The target was the flagellar FliJ protein from Rhodospirillales.

Target sequence: MTALDQLVRVHRWNLDEKRQKLAELERLRERLVGNISVLDAELQREKEVAAVSDVTSIALPAFIRATLERRKKIEESVAEVDRSIAAARDEITDAFQEFKKYETAHGNHQRREAQKHSKREQAVADEIGLELHRRQVASGS

Starting minibinder: SDEEEKERELMRLLLKIIKAAEKGDKKKAAKYIKKFKKLAGDDEEQINMLKAIIAPAEVMLEEAADEEDADDDQ

Computed backbone of the complex, before any changes:
Amino acid sequence: MTALDQLVRVHRWNLDEKRQKLAELERLRERLVGNISVLDAELQREKEVAAVSDVTSIALPAFIRATLERRKKIEESVAEVDRSIAAARDEITDAFQEFKKYETAHGNHQRREAQKHSKREQAVADEIGLELHRRQVASGS
Amino acid sequence: SDEEEKERELMRLLLKIIKAAEKGDKKKAAKYIKKFKKLAGDDEEQINMLKAIIAPAEVMLEEAADEEDADDDQ
Repeated sequence: MTALDQLVRVHRWNLDEKRQKLAELERLRERLVGNISVLDAELQREKEVAAVSDVTSIALPAFIRATLERRKKIEESVAEVDRSIAAARDEITDAFQEFKKYETAHGNHQRREAQKHSKREQAVADEIGLELHRRQVASGS
Repeated sequence: SDEEEKERELMRLLLKIIKAAEKGDKKKAAKYIKKFKKLAGDDEEQINMLKAIIAPAEVMLEEAADEEDADDDQ
């Protein structure tokens, strides 16, 4: 197994690792957006209860303020995850370029080795032909 | 699992060795090679992979010589 085989293998592995990291971040983002949806549903339910309850109606402004503050913190977390996703995508682009560099070098190496072998086979065949000709000339004399 | 994490760390170290070697940073390459050997222990497959990677100059020099011969005088 050549050095180029191992280099392609390591860089393919690295690319797959970066892709897996992106998938983990995307799942985290999905969970955070789901938490925002839960908070939005809680706000709507409390508004509906307050429409038919004097006690709940009095408490509604404080509940809205607290829930929107929580929502804002989750939105800030989504923004942080979005920055991490952008960075992860850039890492995938870089890892893909490195992988393709070694994959191309590996293909060029394989082609050159096949060419080198073919040249040696032809040179051996040519020498056999020259030797047979030399023997034919010597005996025909 | 612990075996999977060990294999991932070994692969990370190989990548670091490759990148240090590409930049000519012999001190970083030696540092990461030492860490790789310590973690791999007597794992012959992993040690052979390291050896294949750290001897790329010999292969690349031979390819350069062959490429020169192949392109000569058409």

Every structure and outcome here came from computer prediction rather than laboratory measurement.

## Candidate 1: D66E

The substitution D66E lengthened an acidic side chain on binder helix 3 that formed a salt bridge with target K116 but also sat near the like-charged E113. Predicted binding was essentially unchanged, so the starting design remained the parent sequence. E66 made no lasting contact, which suggested that the salt bridge had contributed little.

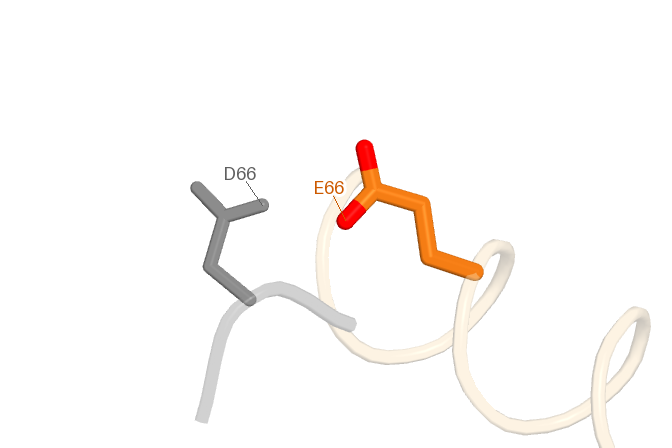
D66E, with the old binder superimposed on the new pose, the old side chain gray and the new orange; target residues, blue in close-ups, are too distant to appear. Dashes in these pictures mark polar contacts in a single prediction; the text follows the consensus of the predictions, so the two can differ.

## Candidate 2: D66A/D69L

D66A/D69L removed the same aspartate and another, in a binder loop, that grazed target K119. This candidate was expected to bind about as well as the parent sequence and was set aside. Neither new residue held a contact, so both charges seemed dispensable.

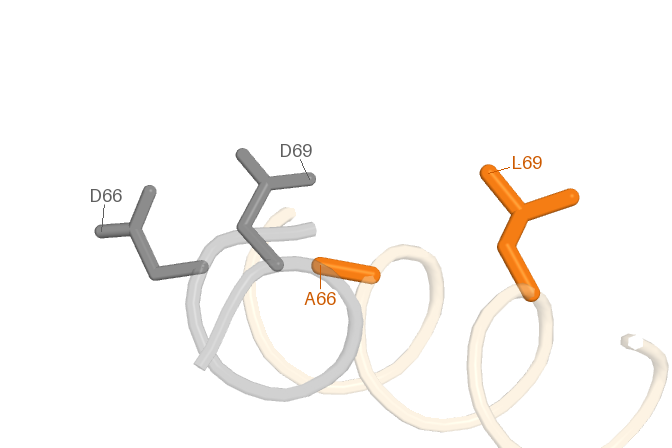
D66A/D69L, with the old binder superimposed on the new pose and no target residue near enough to draw.

## Candidate 3: P56A

P56A replaced a proline in binder helix 3 that had no consistent contact with the target. The result was predicted to bind more tightly and became the parent sequence. A56 packed against target A3 and L7, while binder A52 gained contact with target Q6, and binder M60 with L7. Proline lacks a backbone amide hydrogen and distorts helices, so alanine probably let this helix settle against the target.

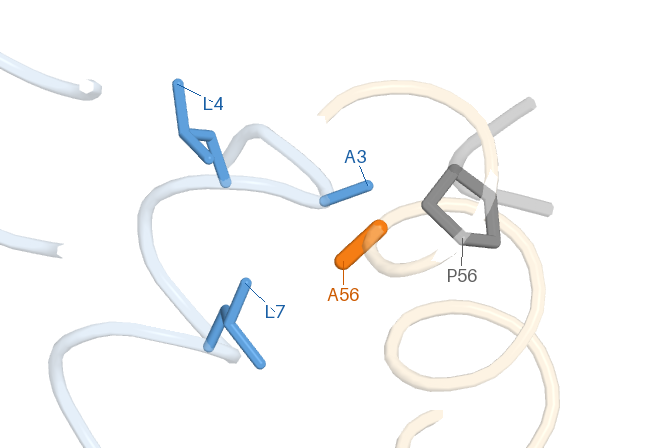
P56A beside target A3, L4 and L7.

## Candidate 4: A52L/M60F

A52L/M60F enlarged two helix 3 residues: A52 lay against target Q6, and M60 against target L4, L7, Y102 and A105. A weaker binder was expected, and neither substitution was kept. L52 still met Q6, but F60 only brushed Y102. A rigid ring may have fitted less well than flexible methionine, although this pair could not separate the two effects.

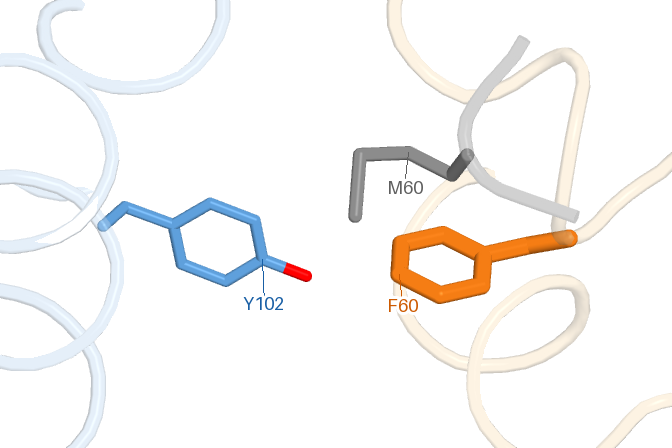
M60F near target Y102, with the old binder superimposed on the new pose.

## Candidate 5: I18S/M49E

I18S/M49E altered I18 in binder helix 1, which packed against target L7, V10 and H11, and M49 in helix 3, which lightly touched target Q6 and R9. Predicted binding stayed about level, and the parent sequence stood. S18 made only glancing contacts, whereas E49 formed a salt bridge with R9 and helix 3 gained packing elsewhere. Gains and losses may have cancelled.

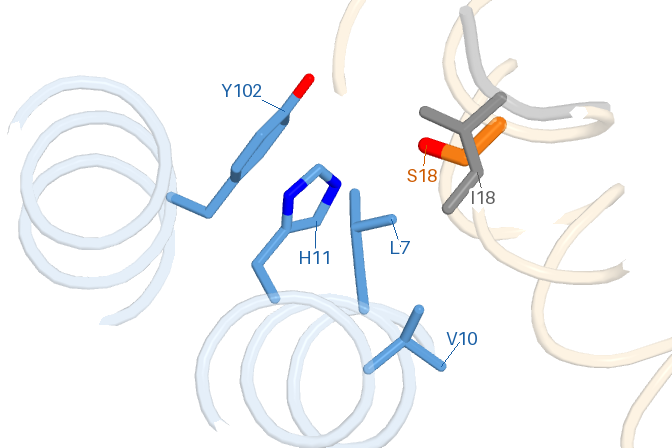
I18S with target L7, V10, H11 and Y102.

## Candidate 6: E22K/E67A

In E22K/E67A, the helix 1 glutamate had hydrogen-bonded to target Y102 while sitting near the negatively charged target E98; E67, in helix 3, had skimmed target R112. This candidate was expected to be a stronger binder, and both substitutions were carried forward. K22 kept the hydrogen bond and formed a salt bridge with E98, A67 had no stable contact, and binder I53 gained packing against target L7. Turning repulsion into attraction was the likeliest explanation, though E22K was not tested alone.

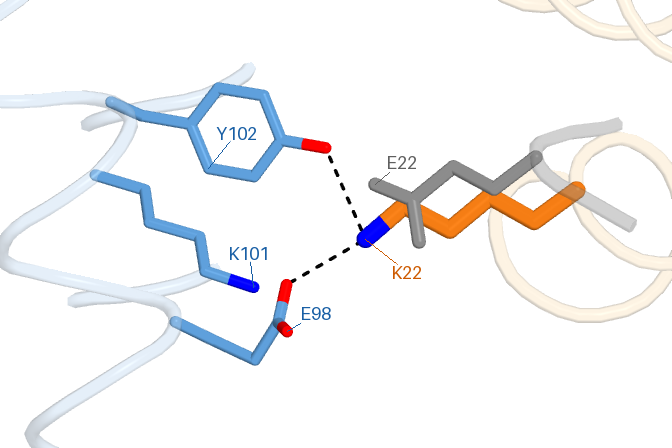
E22K among target E98, K101 and Y102.

## Candidate 7: R12M/A52L

R12M/A52L changed R12, which rested on target W13 from helix 1, and A52, which now touched target T2 and Q6. The pair was predicted to bind more weakly and was dropped. M12 still packed against W13, and L52 reached target M1, T2, A3 and Q6, but binder I53 lost contact with target L7. Leucine's bulk may have held helix 3 away, although R12M could also have contributed.

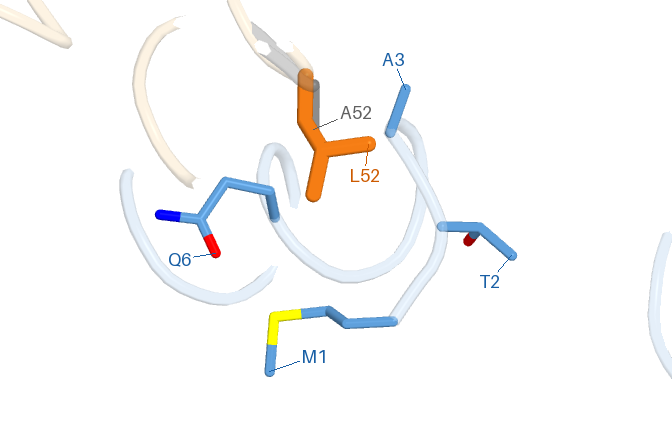
A52L facing target M1, T2, A3 and Q6.

## Candidate 8: A52L

A52L was next made alone, replacing the alanine against target T2 and Q6. It too was expected to be a weaker binder, so alanine stayed. L52 touched the same two residues, and binder I53 again lost target L7. Leucine was thus sufficient for the predicted loss, plausibly because close approach here required a small side chain.

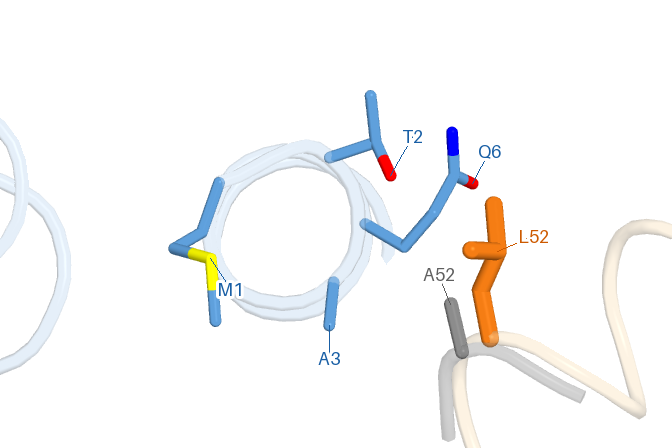
A52L alongside target M1, T2, A3 and Q6.

## Candidate 9: M49Q

M49Q put a polar amide in place of the methionine lying against target Q6 and R9. Predicted affinity hardly moved, and the substitution was not adopted. Q49 packed against Q6 and hydrogen-bonded to R9, both reasonable partners for glutamine. Binder I53 lost target L7 here too, so that lost contact alone could not explain the A52L outcomes.

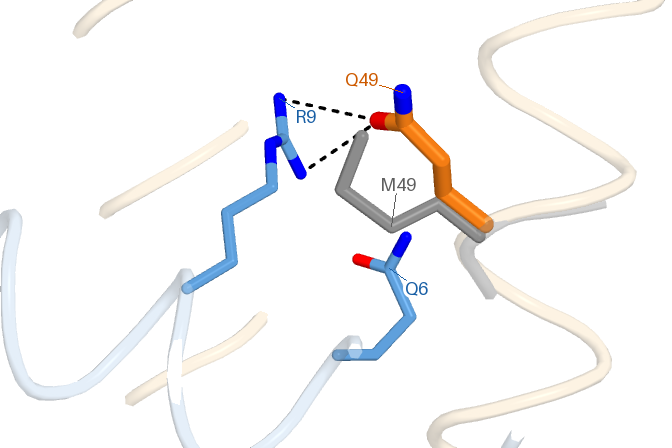
M49Q with target Q6 and R9.

## Candidate 10: I18V/A52L

I18V/A52L shortened the isoleucine against target L7, V10 and H11 and enlarged the alanine against target T2 and Q6. The candidate was predicted to bind more weakly, leaving the parent sequence in place. V18 retained only L7, L52 spread across target M1, T2, A3 and Q6, and binder K22 lost its hydrogen bond to target Y102. Since A52L was unfavorable alone, the effect of valine remained uncertain.

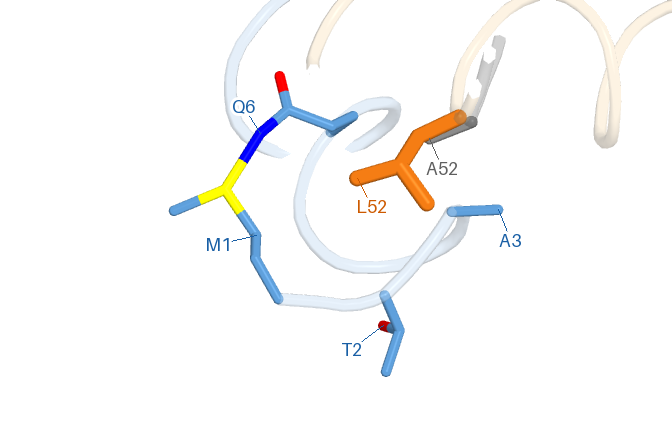
A52L next to target M1, T2, A3 and Q6.

## Candidate 11: K22P

K22P replaced the lysine that paired with target E98 and hydrogen-bonded to target Y102. A far weaker binder was expected, and K22 was retained. Proline made neither interaction and may also have distorted helix 1, so the loss could have reflected backbone shape as well as charge.

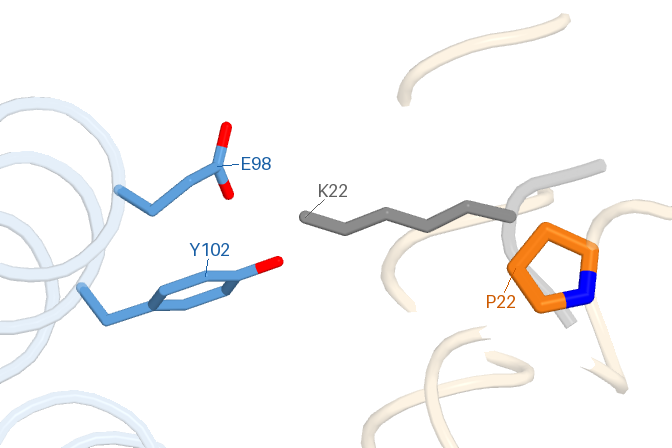
K22P near target E98 and Y102.

## Candidate 12: L15A/E45D

L15A/E45D trimmed L15, which packed from helix 1 against target V10, H11 and N14, and E45, which just reached target R9 from helix 3. This candidate was predicted to bind much more weakly and was discarded. No reliable binding arrangement emerged, so its contacts could not be read. Losing leucine's broad hydrophobic contact seemed the likelier cause, but neither substitution was isolated.

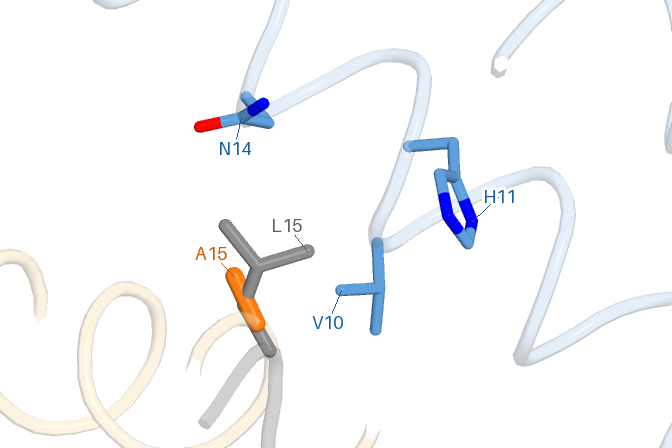
L15A with target V10, H11 and N14.

## Candidate 13: I53L

I53L exchanged the helix 3 isoleucine packed against target Q6 and L7 for its isomer. Despite the identical composition, it was expected to be a much weaker binder and was not kept. L53 only grazed target L7 and V10, and binder L15 lost target H11. Leucine branches one carbon farther from the backbone, so shape apparently mattered beyond hydrophobicity.

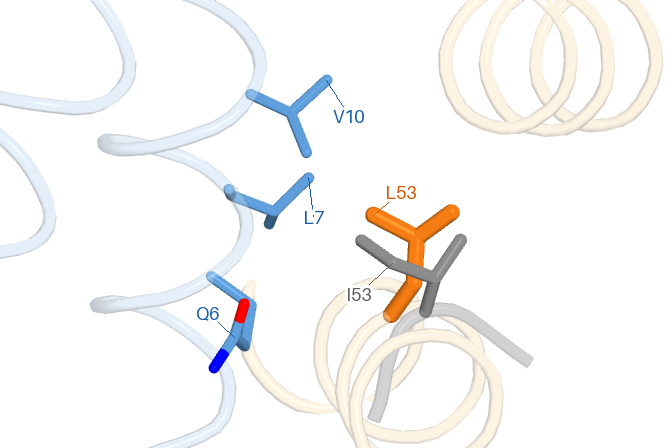
I53L beside target Q6, L7 and V10.

## Candidate 14: M11W/L14Q

M11W/L14Q changed two helix 1 residues: M11 lay against target R9, V10 and W13, and L14 against target V10. Tighter binding was predicted, and this became the parent sequence. W11 kept the same three partners, while Q14 still touched V10 and added a hydrogen bond to target Q6. Binder M49 and A52 also reached target M1, though binder I18 lost target H11 and I53 lost L7. Either the larger ring or the new hydrogen bond could have helped.

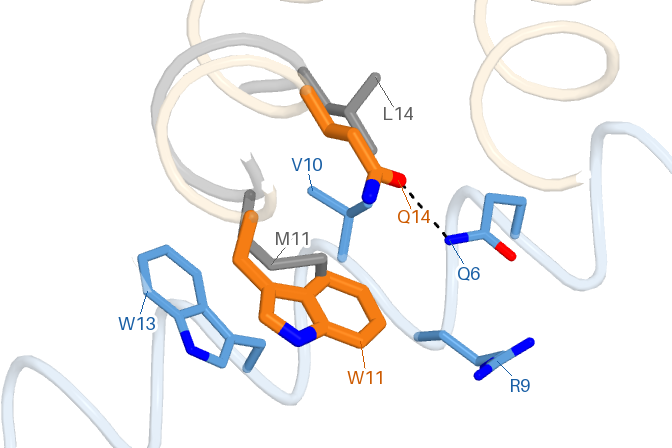
M11W/L14Q against target Q6, R9, V10 and W13.

## Candidate 15: M49Q

M49Q was repeated in the new parent sequence, where methionine touched target M1 and Q6. The candidate was expected to bind comparably, and M49 stayed. Q49 packed against and hydrogen-bonded to Q6, while binder Q14 and L15 lost contact with target V10. Position 49 again seemed to tolerate a polar side chain.

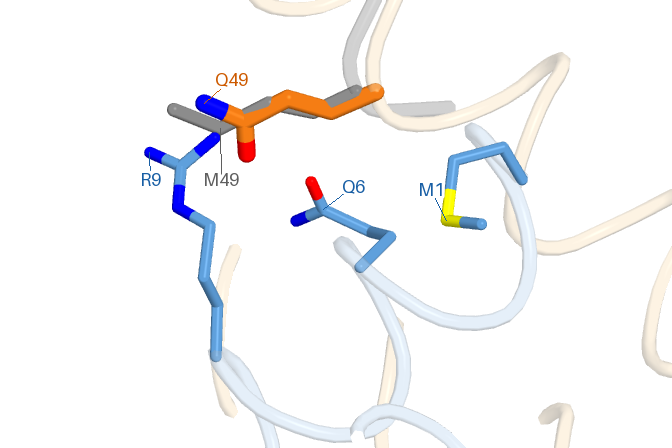
M49Q with target M1, Q6 and R9.

## Candidate 16: W11M/M49Q

W11M/M49Q restored methionine where tryptophan met target R9, V10 and W13, and again replaced the methionine against target M1 and Q6. No clear change in binding was predicted, so the parent sequence was kept. Both residues retained their partners, Q49 hydrogen-bonded to Q6, and binder E45 formed a salt bridge with target R9. With M49Q neutral alone, tryptophan appeared unnecessary, pointing indirectly to L14Q as the source of candidate 14's gain.

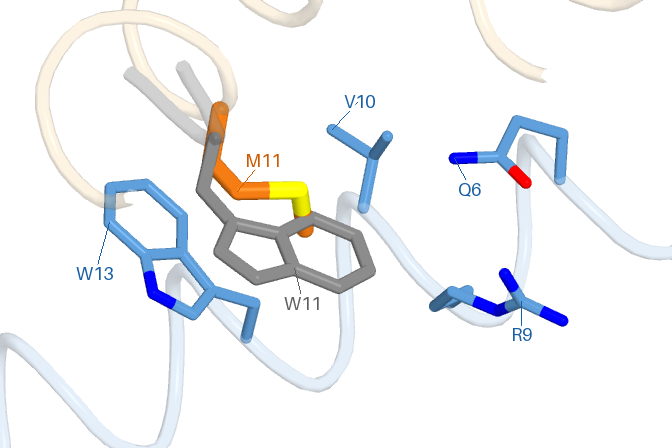
W11M beside target Q6, R9, V10 and W13.

## What the predictions favored

The best design was candidate 14, which carried M11W/L14Q/E22K/P56A/E67A. It had a confidently modelled interface and was predicted to bind far more tightly than the starting design.

Final sequence: SDEEEKERELWRLQLKIIKAAKKGDKKKAAKYIKKFKKLAGDDEEQINMLKAIIAAAEVMLEEAADAEDADDDQ

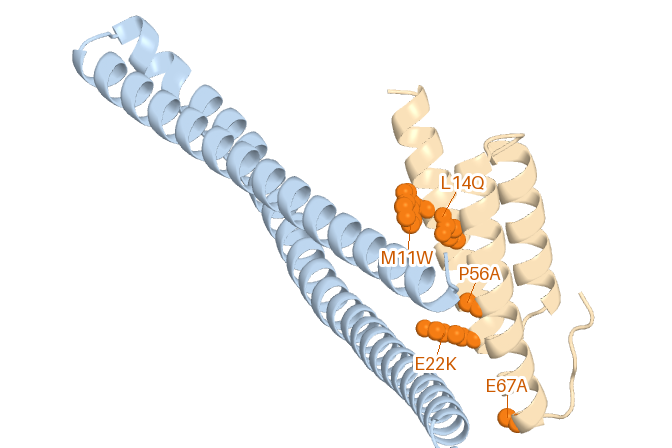
The final complex, with the target pale blue, the binder pale orange and side chains that differ from the start as orange spheres.

Binder helices 1 and 3 carried the interface, mainly against target M1, Q6, L7, R9, V10, W13, N14, E98 and Y102. On helix 1, the predictions favored methionine or tryptophan at 11 against target W13, glutamine at 14 to hydrogen-bond with Q6, leucine at 15 against V10 and N14, and lysine at 22 facing E98 and Y102. The support for 14 and 15 came from paired substitutions. Binder R12 and I18 added packing against target W13 and L7, respectively.

On helix 3, they favored alanine at 52 and 56, isoleucine at 53 and, less certainly, methionine at 60 against target L7 and Y102. Position 49 accepted methionine or glutamine, and the acidic residues at 66, 67 and 69 appeared expendable. The choices to avoid were proline at 22 or 56, leucine at 52 or 53, and probably a negative charge facing target E98 or a shortened side chain at 15.